User: The target is the Mor transcription activator domain-containing protein from Arenimonas oryziterrae.

Target sequence: MEWPPVNREADQAQELFGEILGAICRDTGLREELAMPYAEAAFAFLQSVHGGQRLYIPAADRKHLIDKIVSHYNRHGDASKTCAEFGISRRKLYYLLKAAPKNAQNQN

Starting binder: PPPPPPPPEEEEEEEEGLAEVIAAFRAFQRRVVRVVRRVLRIAARYGIGVSKEELREALRPVMEREYNRLLRAWRRARRRRRRA

Folding the sequences together gives this model.
């Protein structure tokens, strides 16, 4: 069963593209419509480096973020608080807790 | 609804606008190393590490294609004014 995507990963991809486009416009003086093909090419290359069709947090950063989310939940015992703190849905939190290694998760 | 068609001076304004865009692309070619460095710094904040050479080579074909397309359009607009 594949891990379902979250809105935050899609938002980060959109933010990355927008930052690339803005940087090209700022450094060159090109209007956005003229800079767009360059931003698209740079973004597509960065996606290919991730080895897939989707851009998301790299595996090392993702593991660290997941560990933070799981640790927060284990410390506070409050799913709503954890979801609000990290900007994730209850469903996403459930899947992260279910996937967490037993030795990384408490016995309670 | 679509905007009205341009006025009869469209050929002169189009050629001048394209010349301005071509000049901006030439300035971009001179600045490509700076652009690549900035894009690398942005990518690094998202955890993506690539070399300057890799990104520059990824951009090279699109830079050449887009510049040549604009140059051909500018030459066509200039030729229409001069000949027709």
């Amino acid at each position: 069963m594949e891990w379902p995507p979250v809105n935050r990963e899609a938002d980060q991809a959109q933010e990355l593209f927008g930052e690339i486009l803005g940087a090209i416009c700022r450094d060159t003086g090109l209007r956005e419509e003229l800079a767009m093909p360059y931003a698209e090419a740079a973004f597509a290359f960065l996606q290919s480096v991730h080895g897939g069709q989707r851009l998301y947090i790299p595996a090392a950063d993702r593991k660290h973020l997941i560990d933070k989310i799981v640790s927060h939940y284990n410390r506070h015992g409050d799913a709503s608080k954890t979801c609000a703190e990290f900007g994730i849905s209850r469903r996403k939190l459930y899947y992260l807790l279910k996937a967490a290694p037993k030795n990384a998760q408490n016995q309670n | 609804p679509p905007p009205p068609p341009p006025p009869p001076e469209e050929e002169e304004e189009e050629e001048e606008g394209l010349a301005e865009v071509i000049a901006a692309f030439r300035a971009f070619q001179r600045r490509v190393v700076r652009v690549v460095r900035r894009v690398l710094r942005i990518a690094a904040r998202y955890g993506i590490g690539v070399s300057k050479e890799e990104l520059r080579e990824a951009l090279r074909p699109v830079m050449e294609r887009e510049y040549n397309r604009l140059l051909r359009a500018w030459r066509r607009a200039r030729r229409r004014r001069r000949r027709a």

Model: All structures and binding outcomes here are computed predictions, not laboratory measurements.

User: Do Val35Arg, Arg38Glu and Val50Trp in the binder tend to improve or spoil binding?

Model: They are predicted to spoil it badly, leaving no reliable pose. The binder's Val35 and Arg38 originally meet target Asp27, which glutamate could repel instead of forming a salt bridge. Tryptophan may also crowd Val50's loop site against target Phe45, Leu46 and Val49. No single cause is isolated, and the starting design remains the reference.

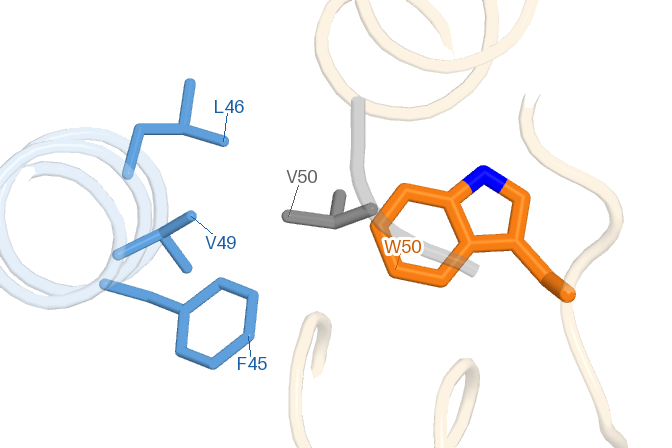
Val50Trp beside target Phe45, Leu46 and Val49, with the old side chain gray, the new one orange and target residues blue. In every panel, a dashed line is a polar contact in that particular model; the text counts only contacts that most of the models share.

User: Is binding worse after Glu66His than in the reference?

Model: No, it is predicted to be about the same. Glutamate in the binder's second helix lies against target Pro37 and Tyr38. Histidine hydrogen-bonds to Tyr38, but the pose shifts and first-helix contacts disappear, perhaps cancelling the gain. The reference stands.

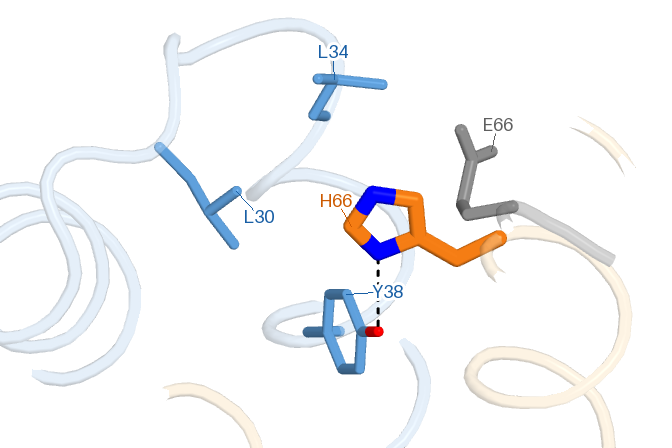
Glu66His with target Leu30, Leu34 and Tyr38.

User: Estimate whether Ala24Phe with Tyr46Pro improves, impairs or maintains binding.

Model: It likely impairs it severely, with no dependable pose, so neither is kept. In the binder's first helix, Ala24 only grazes the target, while Tyr46 rests on target Gln12, Glu15, Leu16 and Glu19, hydrogen-bonding to the last two. Proline removes that ring and may distort the helix, though the added phenylalanine could also contribute.

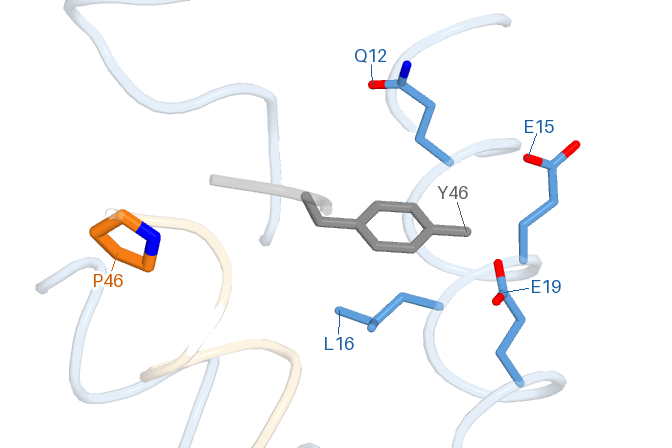
Tyr46Pro with target Gln12, Glu15, Leu16 and Glu19.

User: What happens to affinity with Ile48Asn?

Model: Predicted affinity falls sharply, and the candidate is dropped. Ile48, in the loop between the binder's helices, sits against target Leu46 and His50. With asparagine no convincing pose emerges, suggesting that this spot needs nonpolar packing.

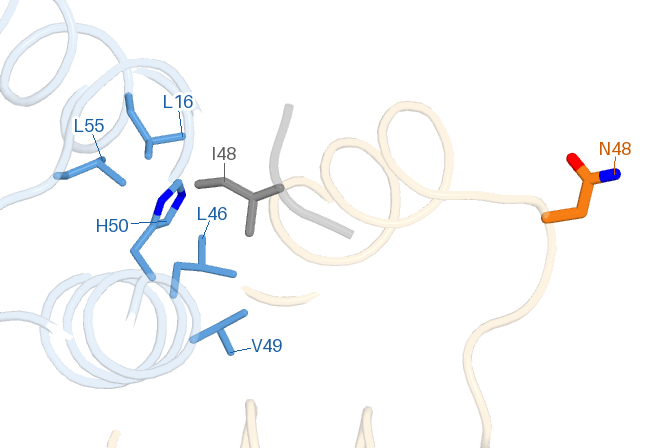
Ile48Asn with target Leu16, Leu46, Val49 and His50.

User: Do Ile42Lys and Leu55Val tend to help or harm binding?

Model: They are predicted to harm it, so the reference stays. The binder's Ile42 touches target Glu19 and Ile20, and its Leu55 touches target Ala42 and Phe45. Lysine hardly reaches Glu19 despite its opposite charge, the shorter valine loses steady contact, and the pose moves. Either loss of packing could be responsible.

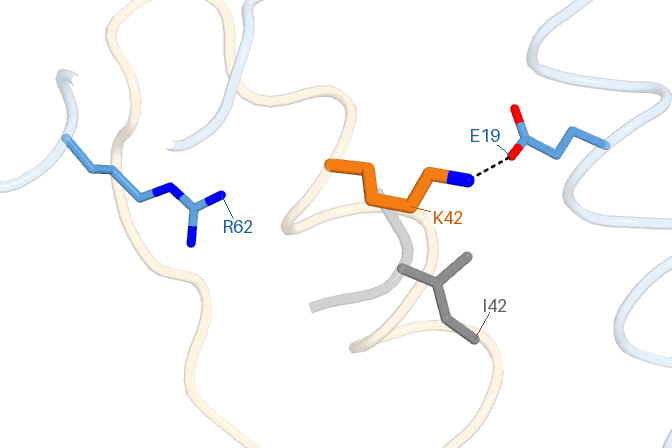
Ile42Lys with target Glu19 and Arg62.

User: Does the candidate with Val35Ala and Met63Gln bind worse than the reference?

Model: No, it is predicted to bind better and becomes the reference. Ala35 keeps valine's contact with target Asp27 and adds Ile24, while Gln63 lies on target Tyr38 as methionine did. The binder's Arg31 gains a hydrogen bond to the backbone of target Thr28, although some other contacts go. The smaller alanine may let the first helix settle closer, but neither substitution is tried alone.

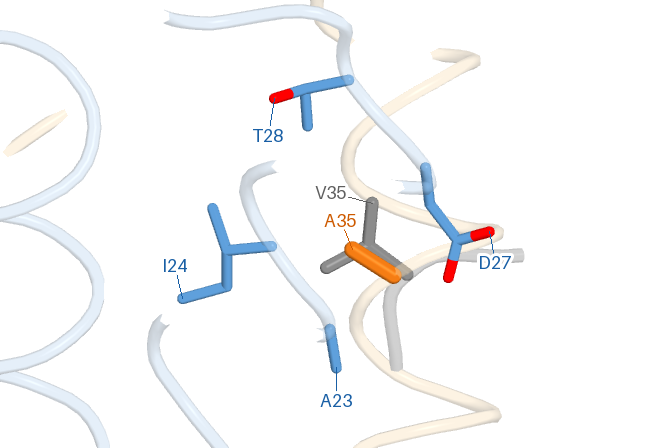
Val35Ala with target Ala23, Ile24, Asp27 and Thr28.

User: What is the likely effect of Arg45Leu with Ala58Leu?

Model: They likely impair binding greatly and are discarded, with no trustworthy pose. Leucine cannot replace the salt bridge from binder Arg45 to target Glu19, and a larger side chain at binder position 58 might crowd target Phe45, which the alanine touches. Either could matter.

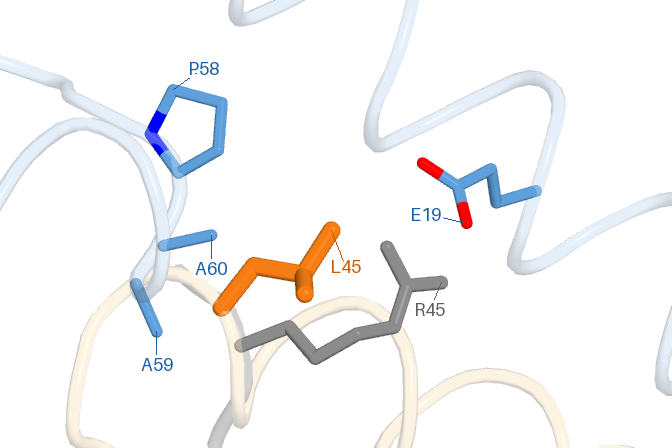
Arg45Leu with target Glu19, Pro58, Ala59 and Ala60.

User: How does affinity respond to Glu54Gln and Leu59Pro?

Model: Computed affinity drops steeply and no clear pose remains, so the reference holds. In the binder's second helix, Glu54 leans on target Phe45, and Leu59 on target Tyr38, Ala41 and Ala42. Proline plausibly breaks both helix and packing, although the milder glutamine substitution cannot be cleared.

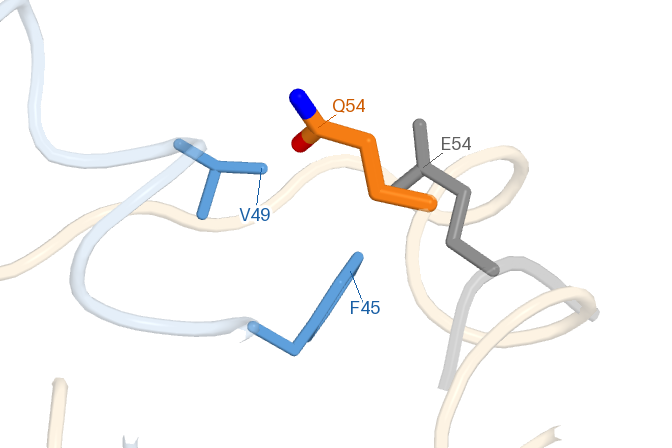
Glu54Gln with target Phe45 and Val49.

User: Do Val32Leu, Val39Ile and Ala73Arg tend to improve or spoil binding?

Model: They are predicted to improve it, and this candidate becomes the reference. Leu32 rests against target Tyr38, which valine only brushed, and Ile39 reaches target Ile24 as well as Ile20. Binder position 73 has no lasting target contact either way. Slightly larger nonpolar side chains probably fill gaps, though the credit cannot be divided.

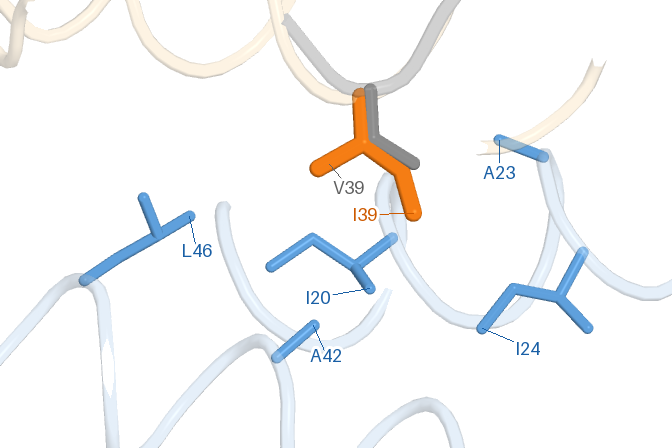
Val39Ile with target Ile20, Ala23, Ile24, Ala42 and Leu46.

User: Is binding worse with Glu66His on this reference?

Model: No, predicted binding is better, making this the new reference. Here glutamate scarcely touches target Tyr38, whereas histidine packs against it and forms a hydrogen bond. This time no contacts are lost elsewhere, which may explain why the same substitution now helps.

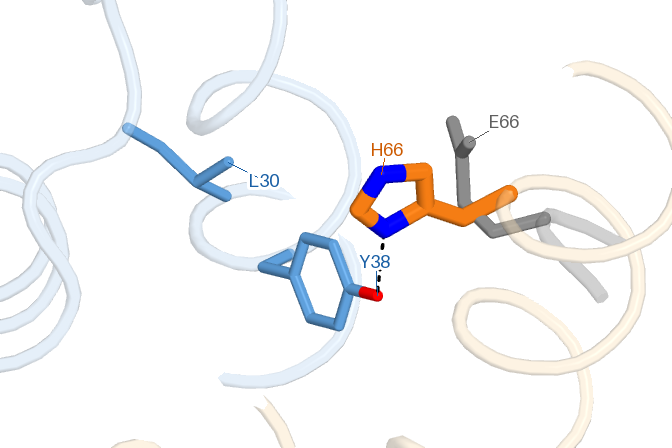
Glu66His with target Leu30 and Tyr38.

User: Estimate the effect of Arg34Gln with Ala35Phe.

Model: They likely impair binding heavily and are not kept. Gln34 largely loses arginine's contact with target Asp27. Phe35 also leaves Asp27, lying on target Ile20, Ala23 and Ile24, while the binder's Ile39 trades target Ile24 for Leu46. The ring may displace neighbouring packing, and losing a positive charge beside Asp27 may hurt too.

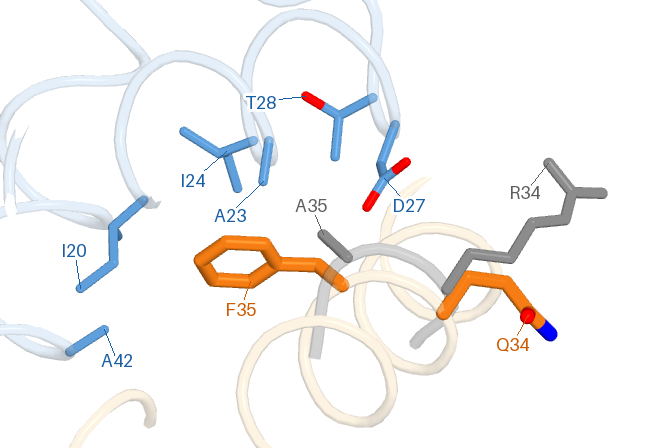
Ala35Phe and Arg34Gln with target Ile20, Ala23, Ile24, Asp27, Thr28 and Ala42.

User: What happens to affinity with Pro3Ala?

Model: Predicted affinity holds steady, and the reference is unchanged. Neither residue, in the binder's N-terminal tail, makes sustained contact with the target.

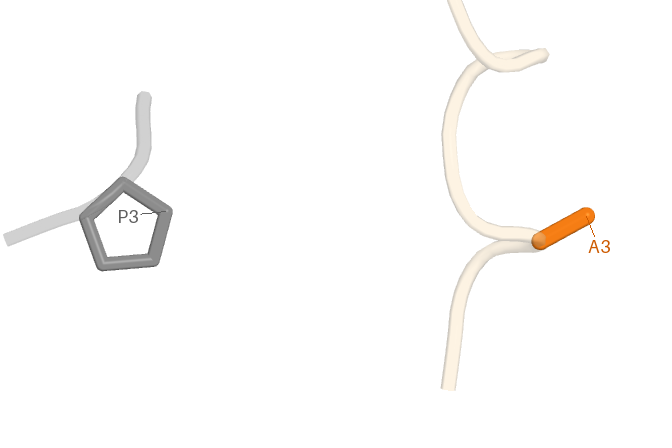
Pro3Ala, with no target residue near enough to draw.

User: Does Tyr46Phe tend to help or harm binding?

Model: In the prediction it does neither, so tyrosine stays. Phenylalanine loses the hydrogen bond and packing with target Glu19, but keeps Leu16 and adds Gln12 and Glu15. The hydroxyl therefore seems dispensable while the ring still packs.

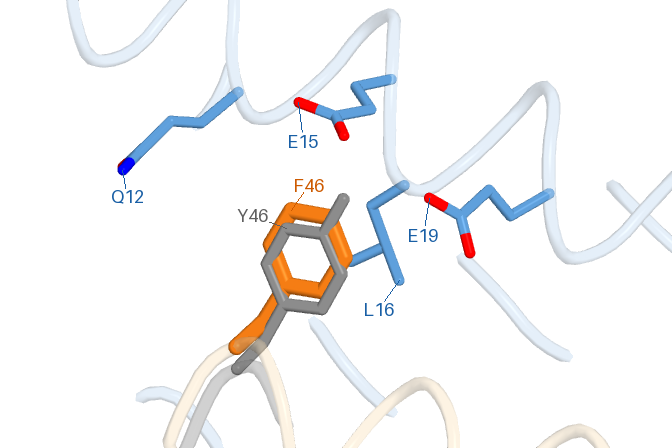
Tyr46Phe with target Gln12, Glu15, Leu16 and Glu19.

User: Do Pro3Ala, Pro8Glu and Val62Ala make a worse binder than the reference?

Model: No, modelled binding is about the same, and none is adopted. Binder positions 3 and 8 have no stable target contact. Ala62 gives up valine's contact with target Pro37 but keeps Tyr38, apparently at little cost.

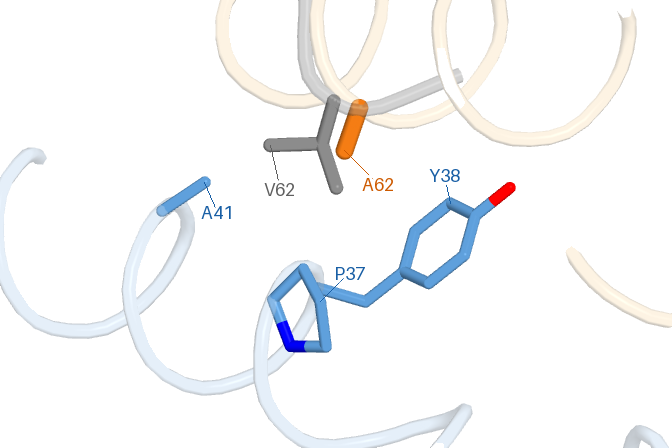
Val62Ala with target Pro37, Tyr38 and Ala41.

User: Does Pro8Glu alone improve, impair or maintain binding?

Model: It likely maintains it, leaving the reference in place. At this early point in the binder's first helix, neither side chain engages the target.

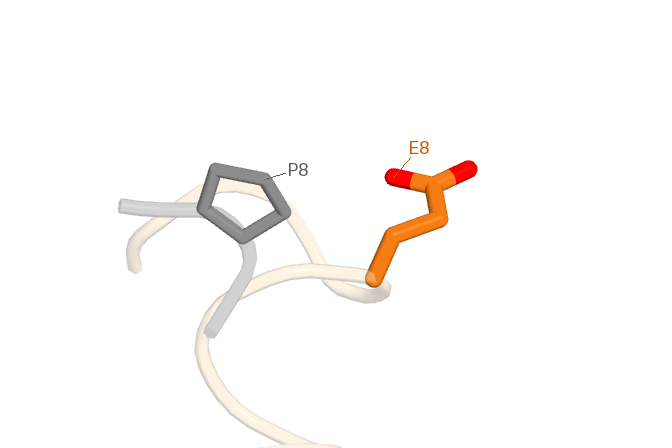
Pro8Glu, with no target residue close enough to show.

User: What do Phe28Ser, Ala58Leu and Val62Ile do to affinity?

Model: Predicted affinity falls a long way, so all are rejected. The binder's Phe28 spans target Thr28, Leu30 and Tyr38; serine holds none of them, and other first-helix contacts vanish. Leu58 still meets target Phe45, and Ile62 still meets target Pro37 and Tyr38. The missing ring is a plausible cause, but Ala58Leu also appeared in an earlier weakened candidate.

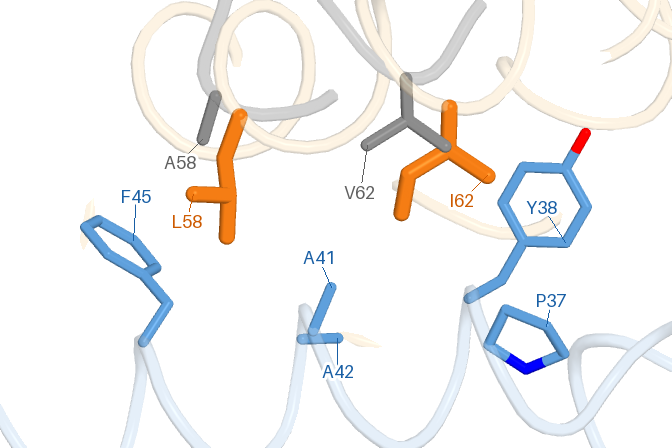
Val62Ile and Ala58Leu with target Pro37, Tyr38, Ala41, Ala42 and Phe45.

User: Do Pro6Ile and Pro8Glu tend to improve or spoil binding?

Model: They are expected to do neither, and the reference stays. Both binder positions lack consistent target contact before and after.

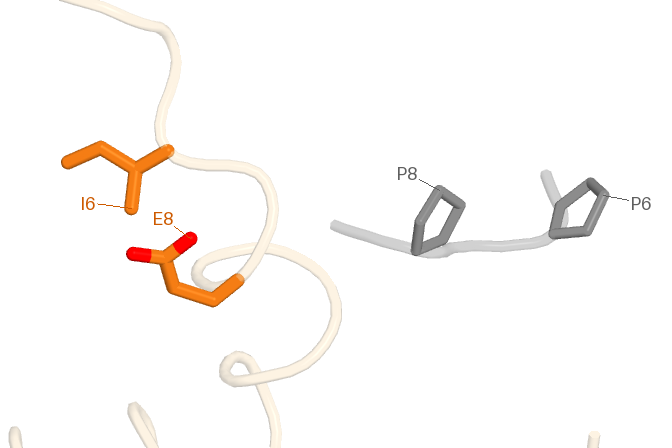
Pro6Ile and Pro8Glu, with no target residue within drawing range.

User: Which design is best overall?

Model: The one carrying Val32Leu, Val35Ala, Val39Ile, Met63Gln, Glu66His and Ala73Arg. It is predicted to bind far better than the start, with a confidently modelled interface.

Final binder: PPPPPPPPEEEEEEEEGLAEVIAAFRAFQRRLVRAVRRILRIAARYGIGVSKEELREALRPVQERHYNRLLRRWRRARRRRRRA

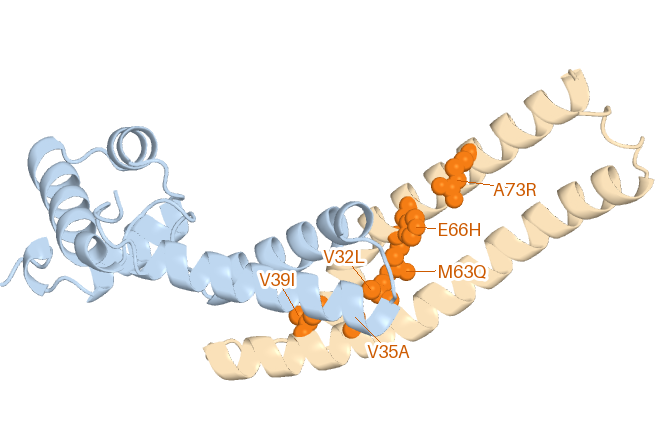
The final complex, with the target pale blue, the binder pale orange and side chains that differ from the start as orange spheres.

User: What does this target want from a binder?

Model: The predictions favor well-fitted nonpolar packing with a few polar partners. Target Tyr38 is surrounded by the binder's Phe28, Leu32, Leu59, Val62, Gln63 and hydrogen-bonding His66. Target Ile20 and Ile24 appear to suit an isoleucine at binder position 39 beside a small residue at 35. The target's Ala42, Phe45, Leu46 and Val49 patch takes aliphatic side chains at binder positions 48, 50 and 55. Binder Arg38 and Arg45 pair with target Asp27 and Glu19, and either tyrosine or phenylalanine at binder position 46 covers target Leu16.

The clearest thing to avoid is a polar replacement like asparagine at binder position 48. Candidates with several substitutions also caution, less certainly, against prolines in the contacting helices, bulk at 35, 50 or 58, and losing Phe28, Ile42, Leu55 or the arginines facing target acids. The substitutions tried near the binder's N-terminus make little predicted difference.